User: The target is the bacillithiol system protein YtxJ from Sphingobacterium: MNWVPLNNLDQLQQILDSQQVCAIFKHSTTCGISGMAKKNFERFANLSDKSYDVYYLDLLAFREISNQIASIWHIQHQSPQLLILQGDTCIFNASHGEIDFDDLVTYLK

The starting design is a 91-residue minibinder: MTARDLVLDLFRRAETMTKAERRQLMQENFELLLDLLRERFPDASEGQIKEYGYLFEFIFLNFFNYREAGMVEAHREVTQMKRDFLAFVSQ

Here is the predicted structure of the unmutated complex.
């Protein structure tokens, strides 16, 4: 799996304009639960022989981007949070210990 | 009923459940768990109580997920976290 840094608002417009399903993992580097969730996600990803691109949002560095995601897709912010998006629709949302790599596989094929 | 009692009950009931059913079980019992944690830790802040709840959620769901995936070392780690959490809420 490949982490793709999400660090500018133009990337959000690209997601909005795209018909392809994409994923955003929102992470806080100072939160223990967030660290455990990210490690868990990576553990399951290492078992997969298919590689997935997942946007990675650093919540401490890019709060404005997080706020825009919440506004655009009508989502309550959580940390950590996995979002699966298609166009202007959030088709899946999980937070904290509910974050699971199997859901990524389900939606991204 | 105590936090310890709920924790043991959830693990016992989950043994015959699917992944989806365990997610549902956790969701249905999350607020009850927080209430029991508030009773156990009356001086803890709401932030601390939620942190304890999310820590348990992680332990509970991944205990079964790691076992089912055959992740022996990860399952050993979360099993120890389960023991530590039980001790923590018990005394």
């Amino acid at each position: 799996m490949n982490w793709v840094p999400l660090n500018n608002l133009d990337q959000l417009q690209q997601i909005l304009d795209s018909q392809q399903v994409c994923a955003i993992f929102k992470h806080s580097t100072t939160c223990g639960i967030s660290g455990m969730a990210k490690k868990n996600f990576e553990r399951f990803a290492n078992l997969s022989d298919k590689s997935y691109d997942v946007y990675y949002l650093d919540l401490l560095a890019f709060r404005e981007i997080s706020n825009q995601i919440a506004s655009i897709w009508h989502i309550q912010h959580q940390s950590p949070q996995l979002l699966i998006l298609q166009g202007d629709t959030c088709i899946f949302n999980a937070s904290h210990g509910e974050i699971d790599f199997d859901d990524l596989v389900t939606y991204l094929k | 009923m105590t936090a310890r009692d709920l924790v043991l009950d959830l693990f016992r009931r989950a043994e015959t459940m699917t992944k989806a059913e365990r997610r549902q079980l956790m969701q249905e019992n999350f607020e009850l768990l927080l209430d029991l944690l508030r009773e156990r830790f009356p001086d803890a802040s709401e932030g601390q109580i939620k942190e304890y709840g999310y820590l348990f959620e992680f332990i509970f769901l991944n205990f079964f997920n790691y076992r089912e995936a055959g992740m022996v070392e990860a399952h050993r780690e979360v099993t120890q976290m389960k023991r530590d959490f039980l001790a923590f809420v018990s005394q």

How does it sit on the target?

Advisor: The structures and outcomes here all come from models, and none has been checked by experiment. The binder's third helix supplies much of the interface. Its Tyr54, Leu55, Phe58, Tyr66 and Ala69 lie along a largely helical target surface that includes Ile33, Met36, Asn40 and Phe44, while its Glu57 and Leu61 meet a target loop at Gly97 and Glu98.

From the second helix, the binder's Lys19, Arg23 and Gln27 face the target's acidic Glu98, Asp100, Asp102 and Asp103. On the other flank, the binder's Met71, Ala74 and Glu77 gather around the target's Arg43.

User: What does Y54Q do?

Advisor: It brings a large predicted loss. The binder's Tyr54, in the third helix, rests against the target's Ile33 and His96, and with glutamine the model finds no reliable binding arrangement. A flexible amide is probably a poor substitute for the broad ring.

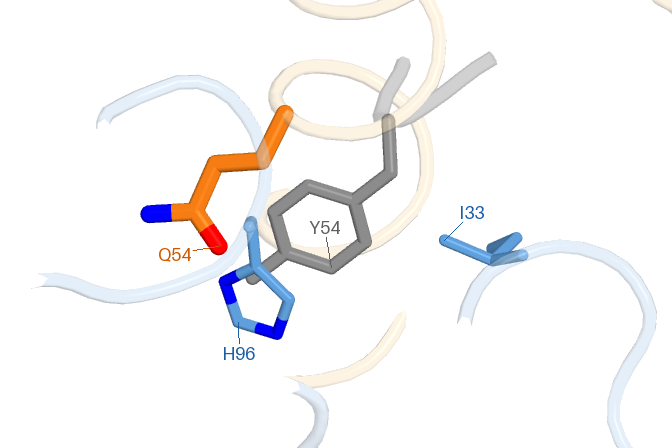
Y54Q beside the target's Ile33 and His96, with the old side chain in gray, the new one in orange and target residues in blue. The close-ups each come from a single predicted structure, whose polar contacts are dashed; the text counts only contacts that most of the models share.

User: What about L61S, further along that helix?

Advisor: Predicted affinity falls. The binder's Leu61 lies against the target's Glu98, whose side chain offers nonpolar carbons as well as a charge. Serine is probably too short to cover them, though this variant's placement is too uncertain to tell.

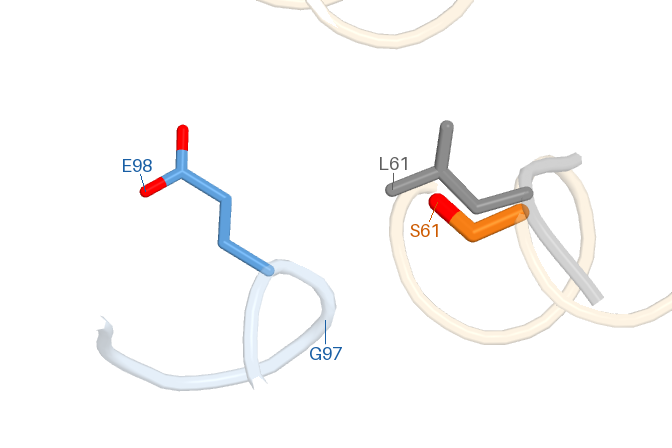
L61S with the target's Gly97 and Glu98.

User: And Y66F?

Advisor: It scores below the starting design. In the third helix, the binder's Tyr66 hydrogen-bonds to the target's Asn40 and Arg43 and packs against Asn40 and Phe44. Phenylalanine keeps the ring but lacks the hydroxyl, and no dependable complex emerges. That suggests a polar group matters here.

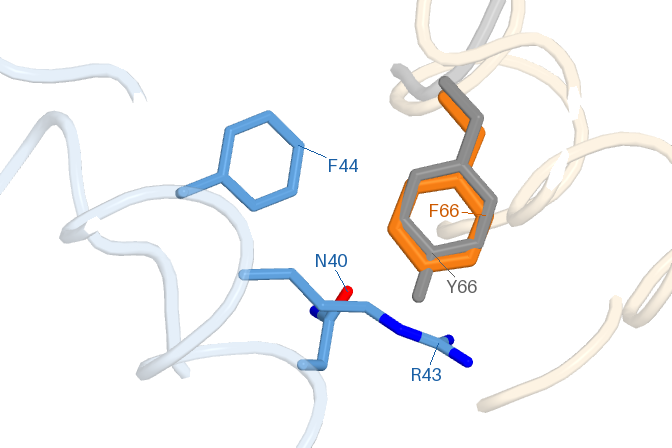
Y66F near the target's Asn40, Arg43 and Phe44.

User: Suppose N65D and A74L are made together.

Advisor: The pair is predicted to be severely damaging. The binder's Asn65, in the third helix, only grazes the target's Phe44 and Asp100, and its Ala74, in the fourth, sits against the target's Arg43. The variant has no trustworthy placement. Aspartate might repel Asp100, or leucine might crowd Arg43, but the two effects cannot be separated.

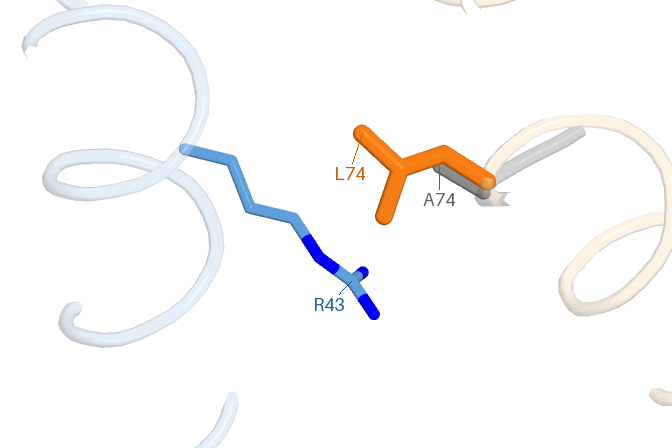
A74L by the target's Arg43, with the variant superimposed on the earlier design's pose.

User: How does Q27R fare?

Advisor: Predicted affinity rises. The binder's Gln27, in the second helix, hydrogen-bonds to and rests on the target's Glu98. Arginine forms a salt bridge with it instead, and a positive charge plausibly suits this acidic patch better than a neutral amide. This variant becomes the best design so far.

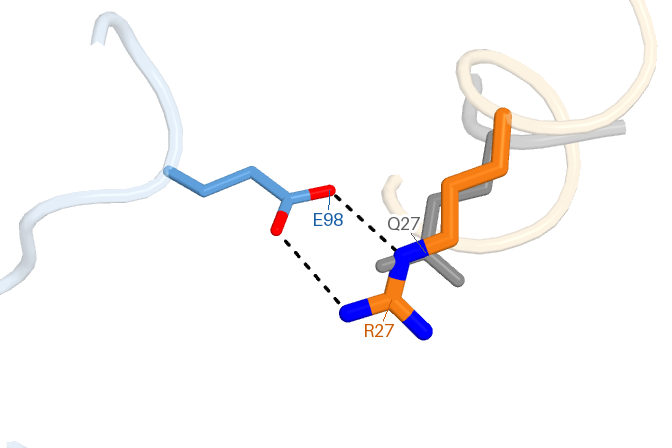
Q27R and the target's Glu98.

User: What happens if L36A is added?

Advisor: It scores about level with the best design so far. Position 36 of the binder, in the second helix, has no lasting contact with the target as leucine or alanine, which probably explains the indifference. The change is not kept.

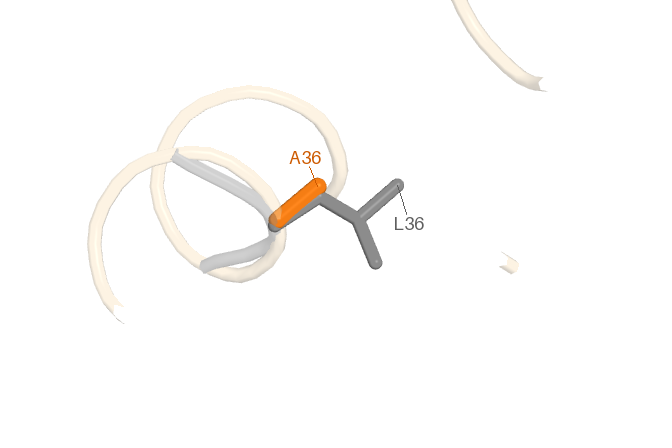
L36A, with no target residue near enough to be drawn.

User: What about Y54F?

Advisor: It is predicted to be tolerated, with no real gain. The binder's Phe54 meets the target's Ile33 and His96 just as the tyrosine does, so the hydroxyl appears dispensable. Tyrosine stays.

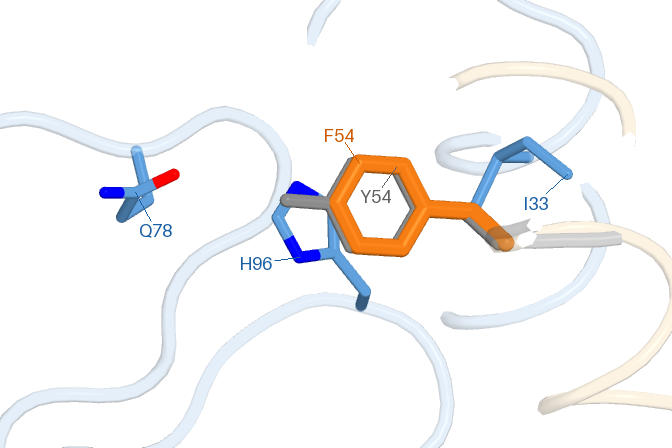
Y54F among the target's Ile33, Gln78 and His96.

User: And Y54S?

Advisor: Predicted affinity falls sharply. The ring that covers the target's Ile33 and His96 is gone, and the model cannot place the binder with confidence. Serine offers a hydroxyl without the ring, the reverse of phenylalanine, so the ring seems to be what counts.

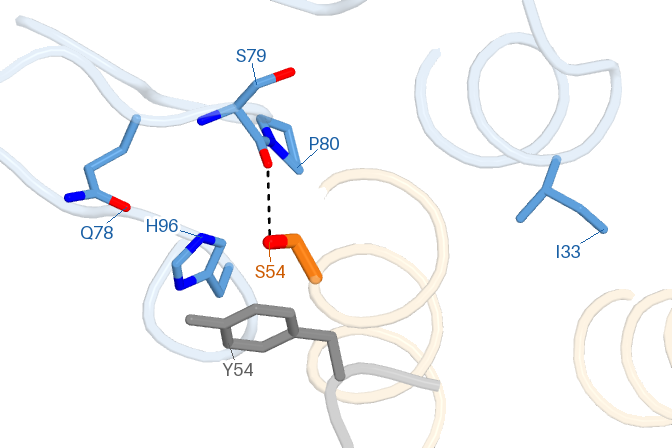
Y54S with the target's Ile33, Gln78, Ser79, Pro80 and His96.

User: What does E57Q do?

Advisor: It gives a predicted gain. The binder's Glu57, in the third helix, rests on the target's Gly97 and hydrogen-bonds to its backbone, but it also holds a negative charge near the target's Glu98. Glutamine keeps the contacts with Gly97 and drops the charge, so relief of repulsion is the likely reason. E57Q joins Q27R in the best design so far.

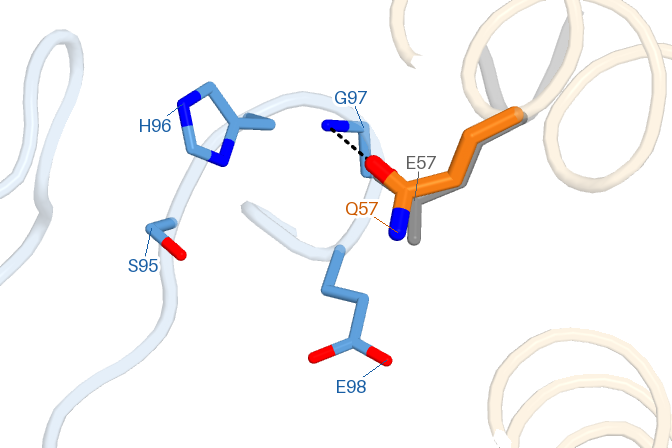
E57Q beside the target's Ser95, His96, Gly97 and Glu98.

User: How about A74P with M81K?

Advisor: Together they score above the best design so far, and both are carried forward. The two positions lie in the binder's fourth helix. Pro74 sits against the target's Arg43 as alanine does, and Lys81 only brushes the target's Met36, like the methionine it replaces at this stage. These contacts do not explain the gain, and neither change can be credited alone.

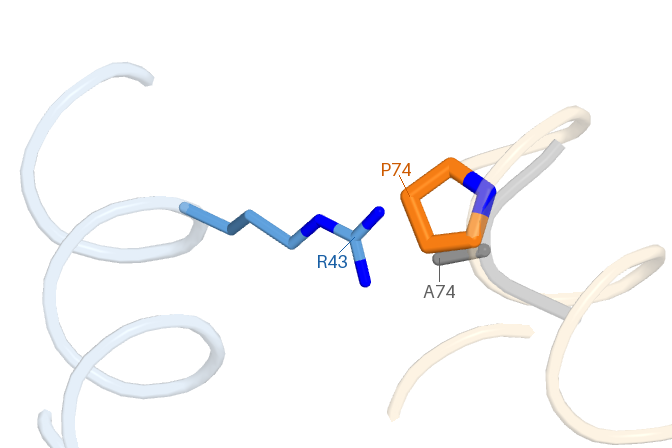
A74P next to the target's Arg43.

User: What does Y54E do on that background?

Advisor: Predicted affinity is much lower. In the best design so far, the binder's Tyr54 rests on the target's His96. Glutamate keeps that contact and even adds a hydrogen bond to it. Apparently a new polar bond cannot make up for the ring, and a charge may be costly in this partly nonpolar spot.

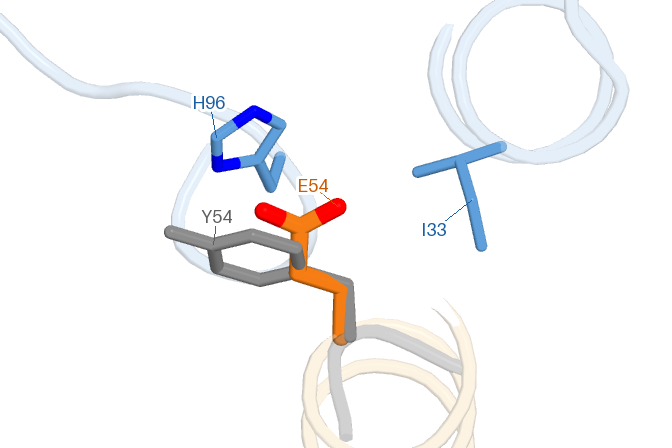
Y54E near the target's Ile33 and His96.

User: And Y54F on the same background?

Advisor: Predicted affinity is essentially unchanged. The binder's Phe54 reaches the target's Ile33 as well as His96, while the binder's Leu55 loses its own contact with Ile33. Either aromatic residue seems to serve, and tyrosine is retained.

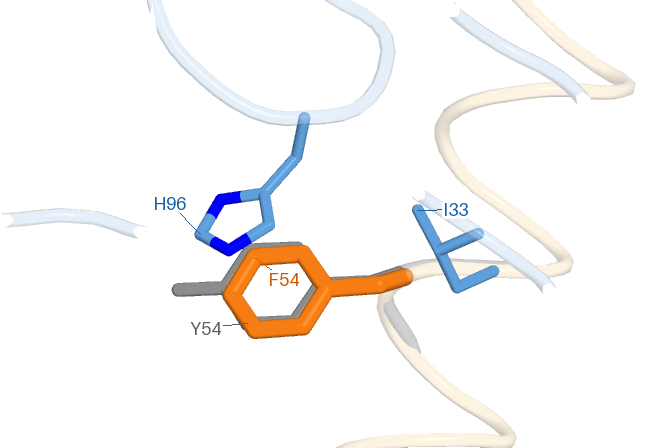
Y54F alongside the target's Ile33 and His96.

User: What about N62H?

Advisor: There is no clear predicted gain or loss. The binder's Asn62, in the third helix, hydrogen-bonds to the target's Asn40. Histidine preserves that bond, packs against Asn40 and adds a hydrogen bond to the backbone of the target's Gly97. However, the binder's Gln57 stops packing on Gly97, which may offset the additions. Asparagine stays.

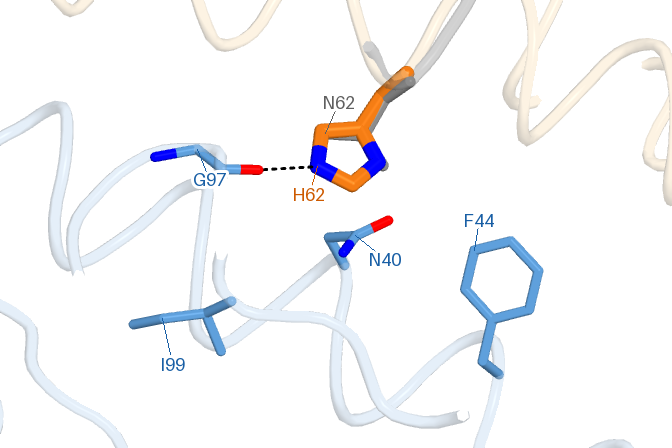
N62H with the target's Asn40, Phe44, Gly97 and Ile99.

User: How does R23S compare?

Advisor: It is predicted to be damaging. From the second helix, the binder's Arg23 forms salt bridges with the target's Asp100 and Asp103 and hydrogen-bonds to the backbone of Glu98. Serine, short and uncharged, merely skims Glu98. The binder's Arg27 gains some packing on Glu98, apparently too little to compensate.

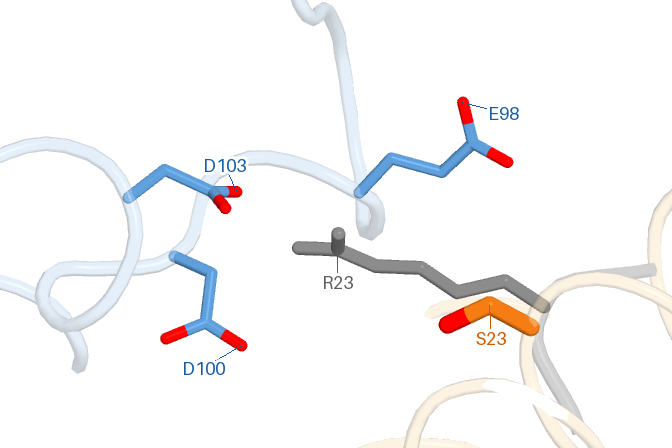
R23S facing the target's Glu98, Asp100 and Asp103.

User: And Y66Q?

Advisor: This change is predicted to be advantageous. Like the tyrosine, the binder's Gln66 hydrogen-bonds to the target's Asn40 and touches Phe44, though it no longer packs against Asn40. Elsewhere, the binder's Phe58 gains contact with the target's Ala37 and its Lys81 with Met36, while its Leu55 and Gln57 lose packing on the target's Ile33 and Gly97, respectively.

Read alongside Y66F, this suggests that hydrogen bonding matters more here than the ring, and the slimmer side chain may let the binder settle differently. Y66Q enters the best design so far.

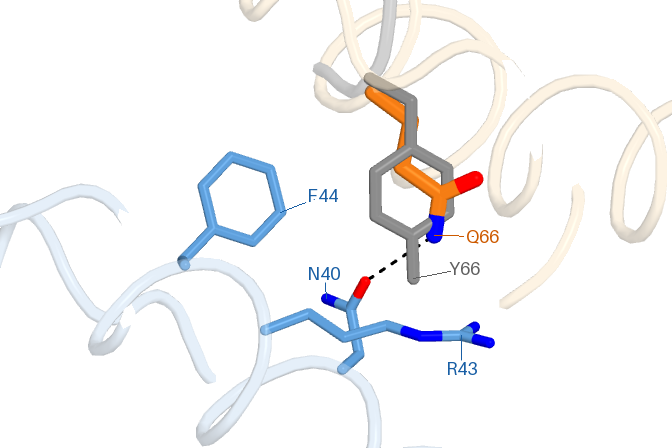
Y66Q beside the target's Asn40, Arg43 and Phe44.

User: What does A69I do?

Advisor: It scores far below the best design so far. Position 69, in the binder's third helix, touches the target's Phe44 as either alanine or isoleucine, but in the variant the binder's Arg23 loses its salt bridge with the target's Asp100. The branched side chain may be too bulky and shift the binder enough to disturb that distant contact.

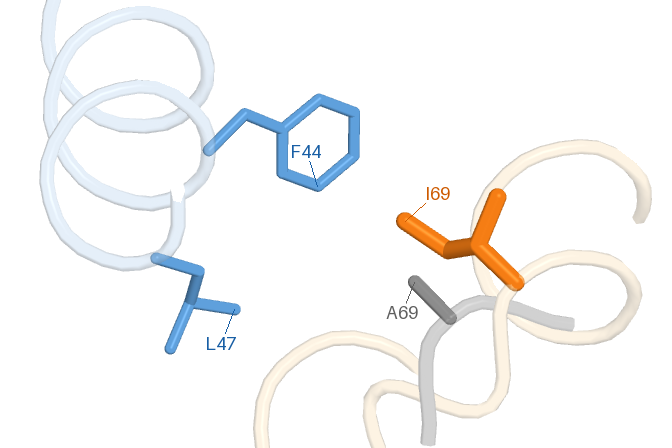
A69I with the target's Phe44 and Leu47.

User: What about M71L?

Advisor: Predicted affinity holds about steady. From a binder loop, Met71 lies against the target's Arg43, Phe44 and Leu47. Leucine gives up Arg43 but still covers the nonpolar pair, which seems sufficient. Methionine remains.

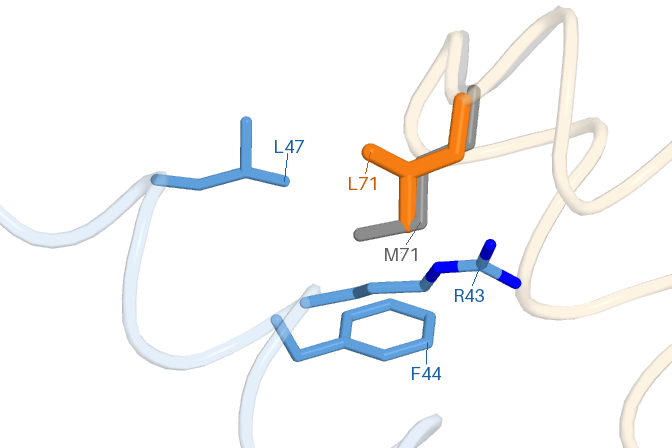
M71L near the target's Arg43, Phe44 and Leu47.

User: And L55H?

Advisor: It is predicted to be tolerated, without an advantage. At position 55 in the binder's third helix, histidine rests on the target's Met36 as leucine does, so this contact seems to accept a more polar side chain. Leucine is kept.

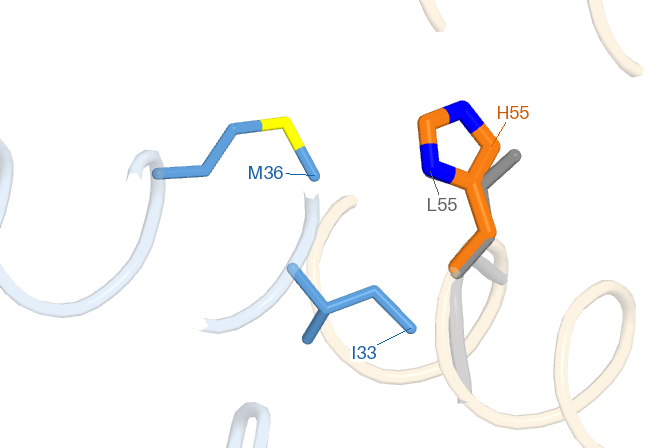
L55H by the target's Ile33 and Met36.

User: Which design is best overall?

Advisor: It is the one carrying Q27R, E57Q, Y66Q, A74P and M81K. Its predicted affinity is much higher than the starting design's, and its interface is modelled with confidence. Its sequence is: MTARDLVLDLFRRAETMTKAERRQLMRENFELLLDLLRERFPDASEGQIKEYGYLFQFIFLNFFNQREAGMVEPHREVTQKKRDFLAFVSQ

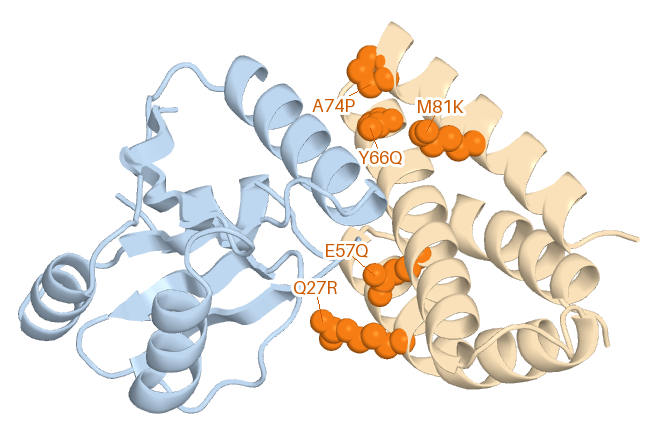
The whole final complex, with the target in pale blue, the binder in pale orange and the side chains that differ from the start as orange spheres.

User: So what does this target want from a binder?

Advisor: The predictions favor positive charge facing the target's acidic patch: the binder's Arg23 for Asp100 and Asp103, and its Arg27 for Glu98. The binder's Lys19 also pairs with Asp100 and Asp102, although it is never varied. Near the target's Gly97 and Glu98, they favor a neutral hydrogen-bonding residue at binder position 57 and leucine over serine at 61.

Binder position 54 does best with an aromatic ring against the target's His96. Position 66 appears to need a hydrogen-bonding partner for the target's Asn40, with glutamine preferred, and position 69 suits a small residue beside the target's Phe44. The binder's Phe58, on the target's Met36, Ala37, Asn40 and Gly97, and its Glu77, paired with the target's Arg43, also form part of the interface, but no variant probes them. Pro74 and Lys81 are supported only as a pair. Binder positions 36, 55, 62 and 71 each accept the one alternative tried.

The predictions argue against replacing the ring at 54 with a smaller polar or charged residue, shortening Arg23 or Leu61 to serine, placing negative charge at 57, leaving 66 without a polar group, adding bulk at 69, and combining N65D with A74L.